# Designing a minibinder for Spc24

The target is kinetochore protein Spc24 from Choiromyces venosus 120613-1.

Target sequence: MSDIELQPALGPLPDLRITMKSLHVSATQAKHVATFPTFDQRAQILVALQQLQRGVAAFRQELADLRRRVVELQQSVVELKQGQLDLQEGQAGILECLQRFEDDSSRRAKLLEPFYGLNGQLIVDFPRSTADIGRLNGDGINALLVALGLEVTGTVAVRKARFKRYIGLVTSAG

Starting binder sequence: SVRDELLKFLDAIIDLIDELMDFFDDLIDTIEVGIEEGYPPEEIIEGLNEVQEEHREPLREKAAEERRAKEAFERAMRQ

The predicted pose of the binder on its target:
């Protein structure tokens, strides 16, 4: 929507003051003649009153047009407010997503506590962090899975995900 | 907010326009009836003065409301 389509009620207005001055001058002239009337002057005053009536009617029509433009501007302001509210909702959603990402990144940096194996002993060479899990080769991840009694099937990535899920680094929701 | 003050200002403009249109309608009717009934011009002019007096205070009130709403909007724009 451009400024041309939002014609401001106060911008390109007719100059109502010039129009009102013209009406006042016409009314003043009619009043002055009526103060000192002759028969011809009374007819001239009636013509001046009819001219005044037509001028006031034209001015009233300009006011009606101005009213319509102001109402249109009101509607445009209301519609703009709704667009700002929609944008604010989108910004809030983006900020929420960024906060969740930041929280997840912080969680991945935390040190891990060793788990006990099936034999009841702490697992030797247990990864110290999520980054250590990522550096494991297939033999390393298999050793951890076997120690925990988990299956050693699938790709290295699938096995690492199985391990992470078991130790609580990845929830079922996400 | 700036938007809320703008809407109040536009409402005040509309209220002033409505009062002016009522005033002009009464002026138009006074002239029309006076001509149709054959009143002397002196009596028609006297009727116009009465219409002006009747509308004087309502117009002053609406103009003041419009001025106050305009000033409030302008203050909001500066913040």
């Amino acid at each position: 929507m451009s400024d041309i389509e939002l014609q401001p009620a106060l911008g390109p207005l007719p100059d109502l003051r010039i129009t009102m001055k013209s009406l006042h001058v016409s009314a003043t002239q009619a009043k002055h003649v009526a103060t000192f009337p002759t028969f011809d002057q009374r007819a001239q005053i009636l013509v001046a009153l009819q001219q005044l009536q037509r001028g006031v009617a034209a001015f009233r029509q300009e006011l009606a047009d101005l009213r319509r433009r102001v109402v249109e501007l009101q509607q445009s302001v209301v519609e703009l407010k709704q667009g700002q509210l929609d944008l604010q909702e989108g910004q809030a959603g983006i900020l929420e997503c960024l906060q969740r990402f930041e929280d997840d990144s912080s969680r991945r940096a935390k040190l891990l506590e060793p788990f006990y194996g099936l034999n009841g002993q702490l697992i030797v060479d247990f990864p110290r962090s999520t980054a250590d899990i990522g550096r494991l080769n297939g033999d390393g991840i298999n050793a951890l899975l076997v120690a925990l009694g988990l299956e050693v099937t699938g790709t290295v990535a699938v096995r690492k995900a199985r391990f992470k899920r078991y130790i609580g680094l990845v929830t079922s929701a996400g | 907010s700036v938007r809320d003050e703008l809407l109040k200002f536009l409402d005040a403009i509309i209220d002033l326009i409505d009062e002016l249109m009522d005033f002009f309608d009464d002026l138009i009717d006074t002239i029309e009836v006076g001509i149709e009934e054959g009143y002397p011009p002196e009596e028609i002019i006297e009727g116009l003065n009465e219409v002006q007096e009747e509308h004087r205070e309502p117009l002053r009130e609406k103009a003041a409301e419009e001025r106050r709403a305009k000033e409030a909007f302008e203050r909001a724009m500066r913040q």

Every structure here is computed, and every effect reflects how a model rates the predicted interface, with nothing measured.

## 1. Phe24Leu

The binder's Phe24 nestles among the target's Met20, Val56, Phe59, Arg60 and Leu63. What happens when leucine replaces it?

Predicted binding is weaker, so the starting design remains the running best. The binder adopts a different pose, with Leu24 against target Leu13, Leu16, Arg17 and Phe59. The broad aromatic ring probably fills the original site in a way the smaller leucine cannot.

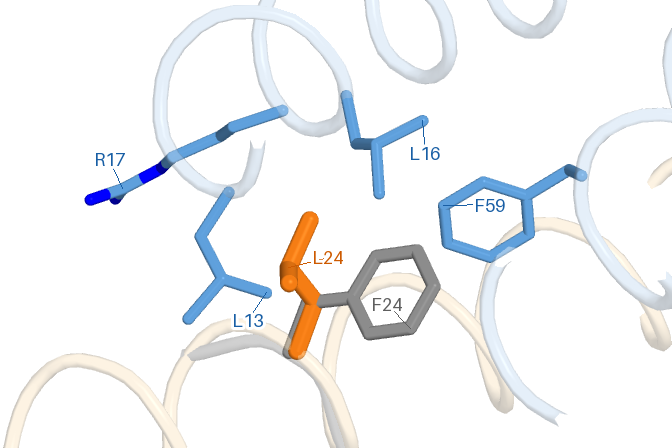
Phe24Leu, with the old binder laid onto the new pose, shows the old side chain in gray, the new one in orange and target Leu13, Leu16, Arg17 and Phe59 in blue. In every panel, a dashed line is a polar contact in that particular model; the description keeps to bonds found in a majority of the models.

## 2. Ile28Leu

Binder Ile28 rests on target Gln53, Val56 and Ala57, with a backbone hydrogen bond to Gln53. How does its isomer leucine compare?

By the model, this variant is less likely to bind, and Ile28 stays. Leu28 touches the same residues without the hydrogen bond, while binder Ile31 and Ile35 lose their contacts with target Leu49 and Gln50, respectively. Moving the side chain's branch point may disturb how this stretch of helix sits.

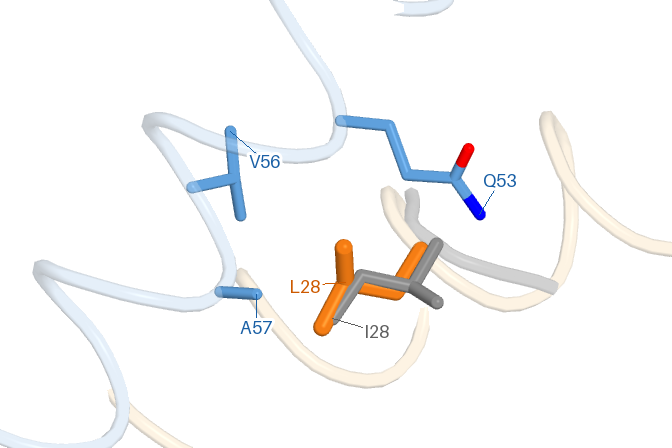
Ile28Leu is shown beside target Gln53, Val56 and Ala57.

## 3. Leu48Ser

Leu48, in the binder's second helix, only grazes target Leu49 and Leu52. What does a small, polar serine do here?

It weakens predicted binding and is dropped. Ser48 has no lasting contact with the target, and the backbone hydrogen bond between binder Ile28 and target Gln53 disappears. Leucine may support the surrounding interface despite making little direct contact.

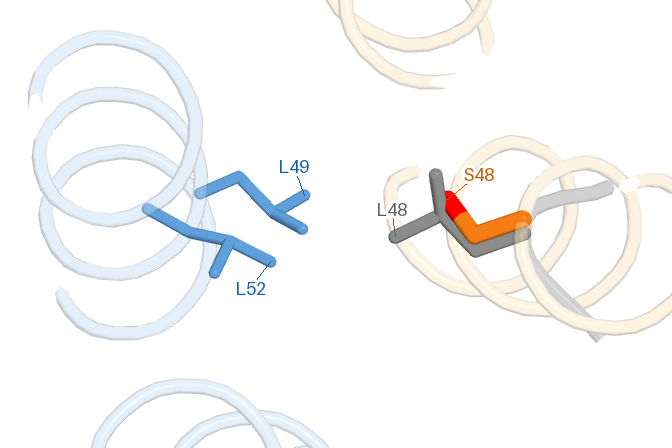
Leu48Ser appears with target Leu49 and Leu52.

## 4. Asp11Ser

The binder's Asp11 forms a hydrogen bond with target Gln74. What follows from exchanging it for serine?

Predicted binding is stronger, and the Ser11 design becomes the running best. Serine keeps the hydrogen bond, and farther along the interface binder Ile45 gains a contact with target Leu49. A neutral hydroxyl may satisfy the glutamine at a lower cost in shed water than a charged carboxylate does.

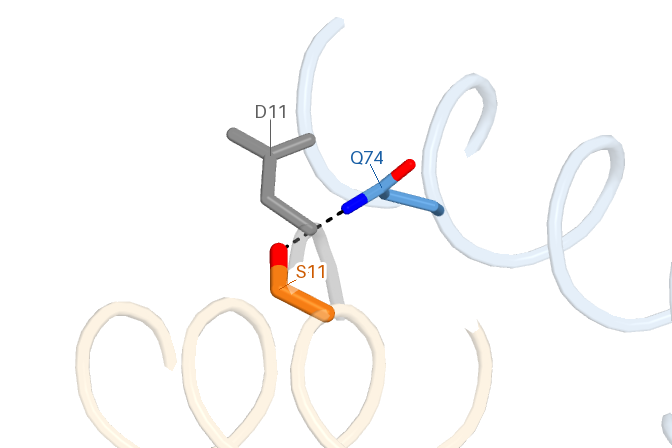
Asp11Ser is drawn next to target Gln74.

## 5. Pro41Asp

Pro41, in the binder's second helix, lies against the target's Arg42, Ile45 and Leu46. How does aspartate fare near that arginine?

The model finds the design far less likely to bind, so proline is retained. The pose shifts, leaving Asp41 just brushing target Leu6. Binder Ile14 and Asp18 stop packing against target Arg67, and binder Ile35 leaves target Gln50. A charge probably suits this largely nonpolar contact poorly, and proline's rigidity may also help position the helix.

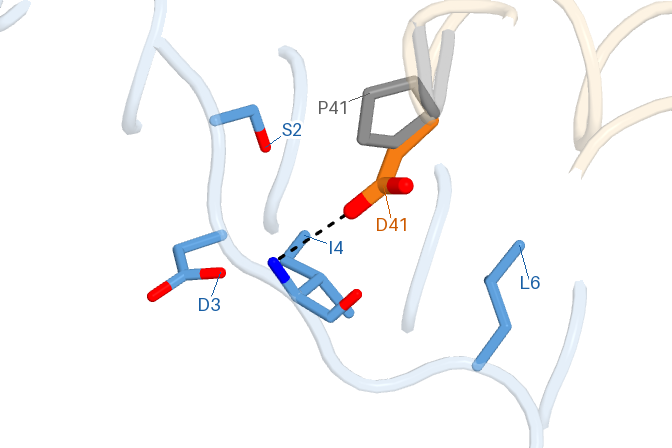
Pro41Asp is shown with target Ser2, Asp3, Ile4 and Leu6, the old binder overlaid on the new pose.

## 6. Leu6Asn

The binder's Leu6 touches the target's own Leu6 and its Val77. What is the effect of a polar asparagine?

Predicted binding is about the same, and the change is not carried forward. Asn6 only skims Val77, while binder Arg3 picks up a contact with target Leu80. Either this leucine contributes little or the new contact offsets its loss.

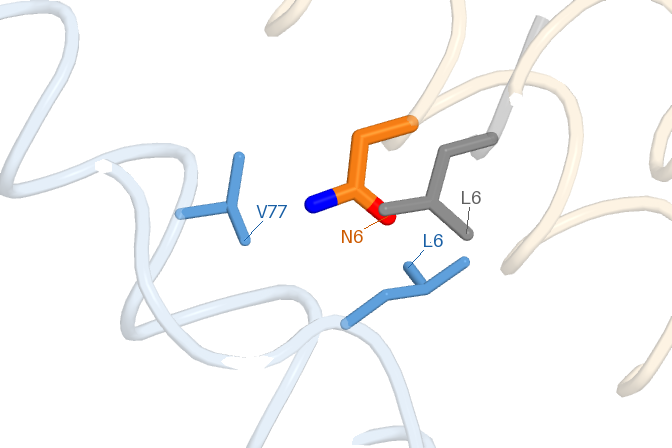
The binder change Leu6Asn appears alongside target Leu6 and Val77.

## 7. Glu74Val

Glu74, in the binder's second helix, makes no consistent contact with the target. What comes of putting valine there?

Binding becomes less likely by the model, and the running best keeps glutamate. Val74 also lacks a regular partner, but the pose shifts and binder Ile45 loses target Leu49. The cause is presumably indirect: glutamate may suit this part of the binder better than a hydrophobic residue does.

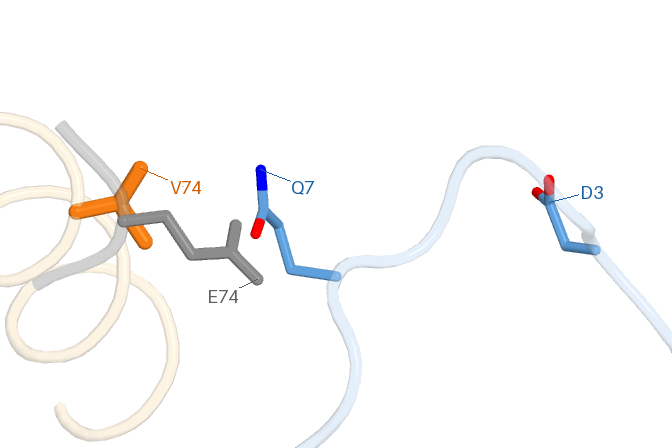
Glu74Val is pictured with target Asp3 and Gln7.

## 8. Ile17Arg

Binder Ile17 sits against target Leu63, Leu66 and Arg67. How does the design respond to arginine in its place?

Predicted binding is far weaker, and the change is discarded. The model cannot place the binder with confidence, so no new contacts can be trusted. A likely explanation is that a long, positive side chain fits badly between two leucines and beside another positive charge.

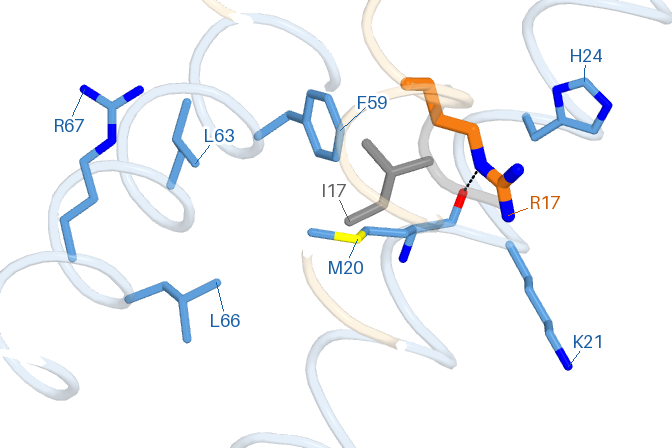
Ile17Arg is shown among target residues including Phe59, Leu63, Leu66 and Arg67.

## 9. Ile14Phe

The binder's Ile14 meets target Arg67, Val70 and Val71. What does the larger, still hydrophobic phenylalanine bring?

This design is much less likely to bind, by the model, so Ile14 remains. No reliable arrangement of the complex emerges. The ring may be too bulky for the space where the binder and target helices meet, which would make shape as important here as hydrophobicity.

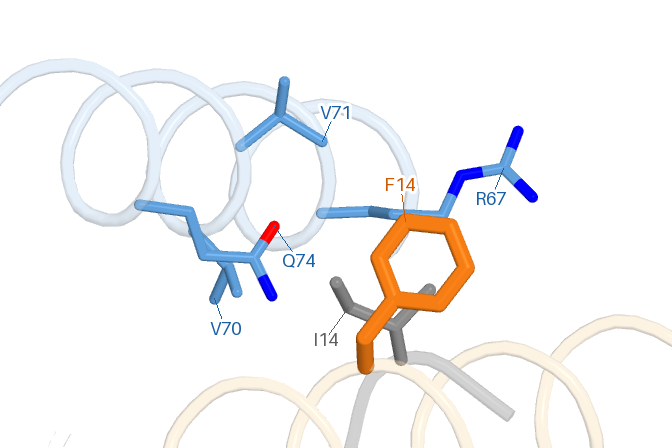
Ile14Phe is drawn with target Arg67, Val70, Val71 and Gln74.

## 10. Met21Leu

Binder Met21 lies across target Arg60, Leu63 and Ala64. How does leucine compare with this flexible side chain?

Predicted binding hardly moves, and the running best keeps methionine. Leu21 holds on to Arg60 and Leu63 but not Ala64, and binder Ile14 loses its contact with target Arg67. Leucine seems to preserve the packing that matters most at this position.

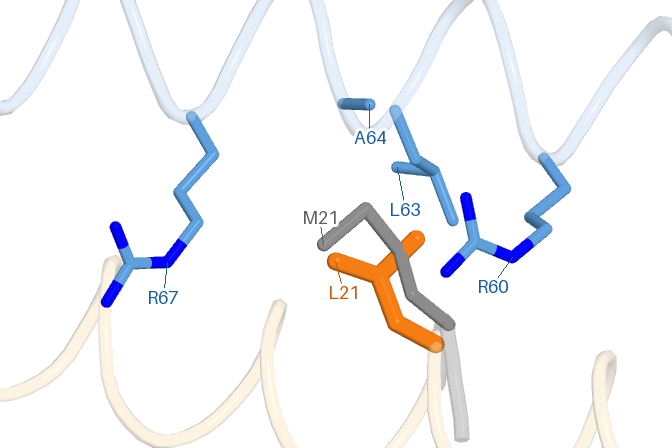
Met21Leu appears beside target Arg60, Leu63, Ala64 and Arg67.

## 11. Leu7Phe

Binder Leu7 leans on target Val77 and Val78. What happens with an aromatic ring here?

The model rates binding about as likely as before, and the change is not adopted. Phe7 contacts Gln74 and Val78 and makes a backbone hydrogen bond to Gln74. It gives up Val77, and binder Ile45 parts from target Leu49. The gains and losses may cancel, and this site appears to have more room for a ring than position 14.

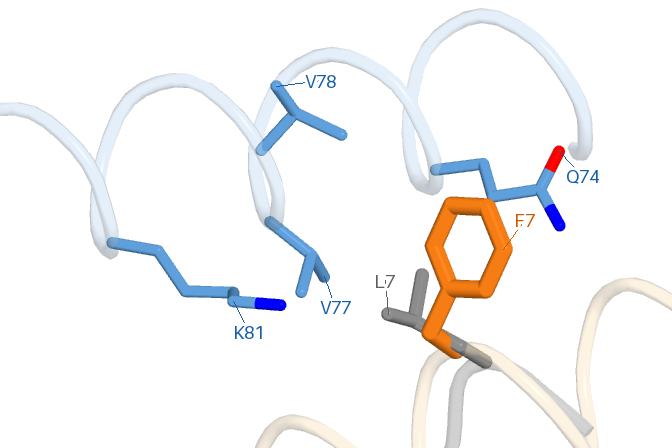
Leu7Phe is shown with target Gln74, Val77, Val78 and Lys81.

## 12. Glu74Leu

This step returns to binder Glu74, which has no regular partner on the target. How does leucine, a better helix former than valine, perform?

Predicted binding weakens, so glutamate stays. Leu74 makes no persistent target contact, and the contacts do not explain the result. Since both valine and leucine fall short, losing a charged, polar residue is a more plausible common cause than helix preference alone.

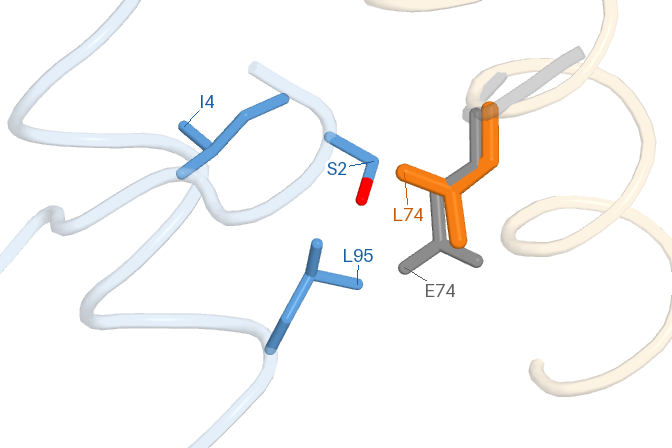
Glu74Leu is drawn with target Ser2, Ile4 and Leu95, the old binder superimposed on the new pose.

## 13. Arg3Leu

In the running best, binder Arg3 forms a hydrogen bond with target Gln84. What results from trading it for leucine?

By the model, the design is more likely to bind, and Leu3 joins Ser11 in the running best. The hydrogen bond is gone, but leucine settles against target Val77, Leu80 and Lys81. It probably extends the binder's hydrophobic stripe, and it may also help by removing a positive charge near Lys81.

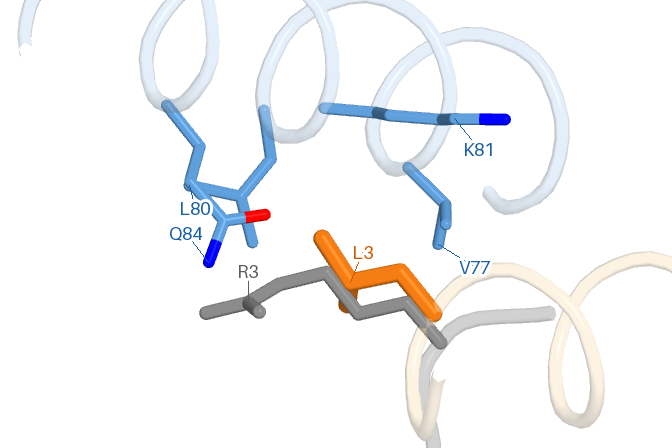
Arg3Leu is pictured among target Val77, Leu80, Lys81 and Gln84.

## 14. Phe23His

Binder Phe23 has no sustained contact with the target. What difference does the more polar ring of histidine make?

Predicted binding is essentially unchanged, and Phe23 is kept. His23 finds no steady partner either. Neighbors in a helix point in different directions, which probably explains why this position accepts a change although the adjacent Phe24 is sensitive.

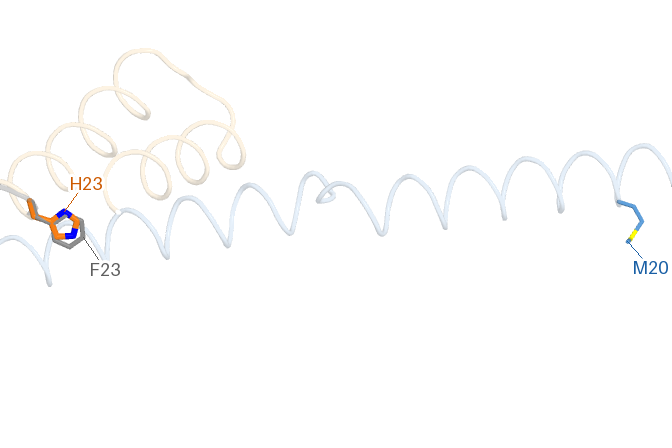
Phe23His appears with target Met20.

## 15. Leu3Ile

The binder's Leu3 now contacts target Val77, Leu80 and Lys81. How does isoleucine fare in the same spot?

The two designs are about equally likely to bind, by the model, so leucine stays. Ile3 reaches Leu80 and Lys81 but not Val77, and binder Leu7 loses target Val78. Nonpolar character seems to matter more here than exact branching.

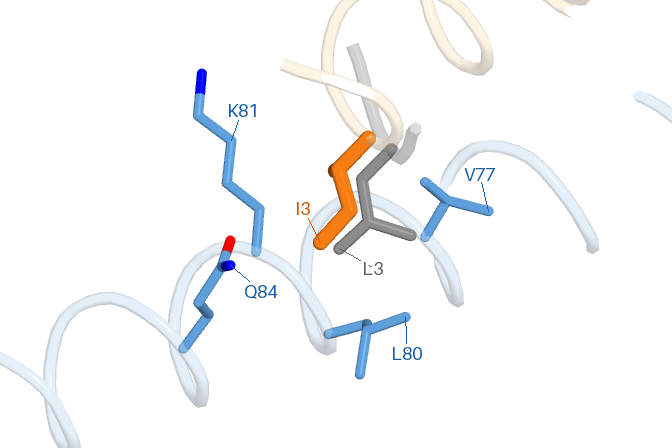
Leu3Ile is shown beside target Val77, Leu80, Lys81 and Gln84.

## The resulting design

The best design overall carries Arg3Leu/Asp11Ser. Its predicted binding is far stronger than that of the starting design, and the model is confident in its interface.

Final binder sequence: SVLDELLKFLSAIIDLIDELMDFFDDLIDTIEVGIEEGYPPEEIIEGLNEVQEEHREPLREKAAEERRAKEAFERAMRQ

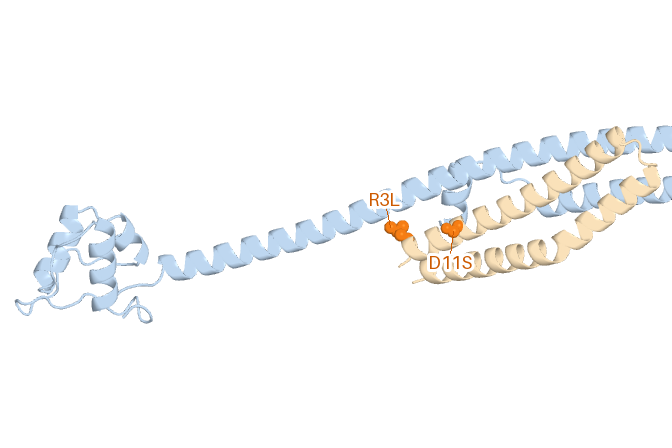
The whole final complex shows the target in pale blue and the binder in pale orange, with the side chains from Arg3Leu/Asp11Ser as orange spheres.

## What Spc24 wants from a binder

The predictions favor a long hydrophobic stripe laid along the target's helical surface from Arg42 to Lys81. The binder's first helix supplies most of it through Leu3, Leu7, Leu10, Ile14, Ile17, Met21, Phe24, Ile28, Ile31 and Ile35, and the second adds Pro41 and Ile44. Among the residues compared, the model prefers isoleucine at binder positions 14, 17 and 28, phenylalanine at 24, proline at 41 and leucine at 48. Position 3 does well with leucine or isoleucine, while position 6 tolerates asparagine, 7 phenylalanine and 21 leucine.

Polar contacts flank the stripe. Neutral serine at binder position 11 is favored over aspartate as the partner for target Gln74. Binder Asp4, Asp18, Asp25 and Glu42 form modelled salt bridges with target Lys81, Arg67, Arg60 and Arg42, respectively, although no step tests their importance.

The predictions argue most strongly against putting charge into packed sites, as with Ile17Arg and Pro41Asp, and against a bulky ring at position 14. They also disfavor serine at 48 and hydrophobic replacements for binder Glu74, so even positions with little or no target contact need care.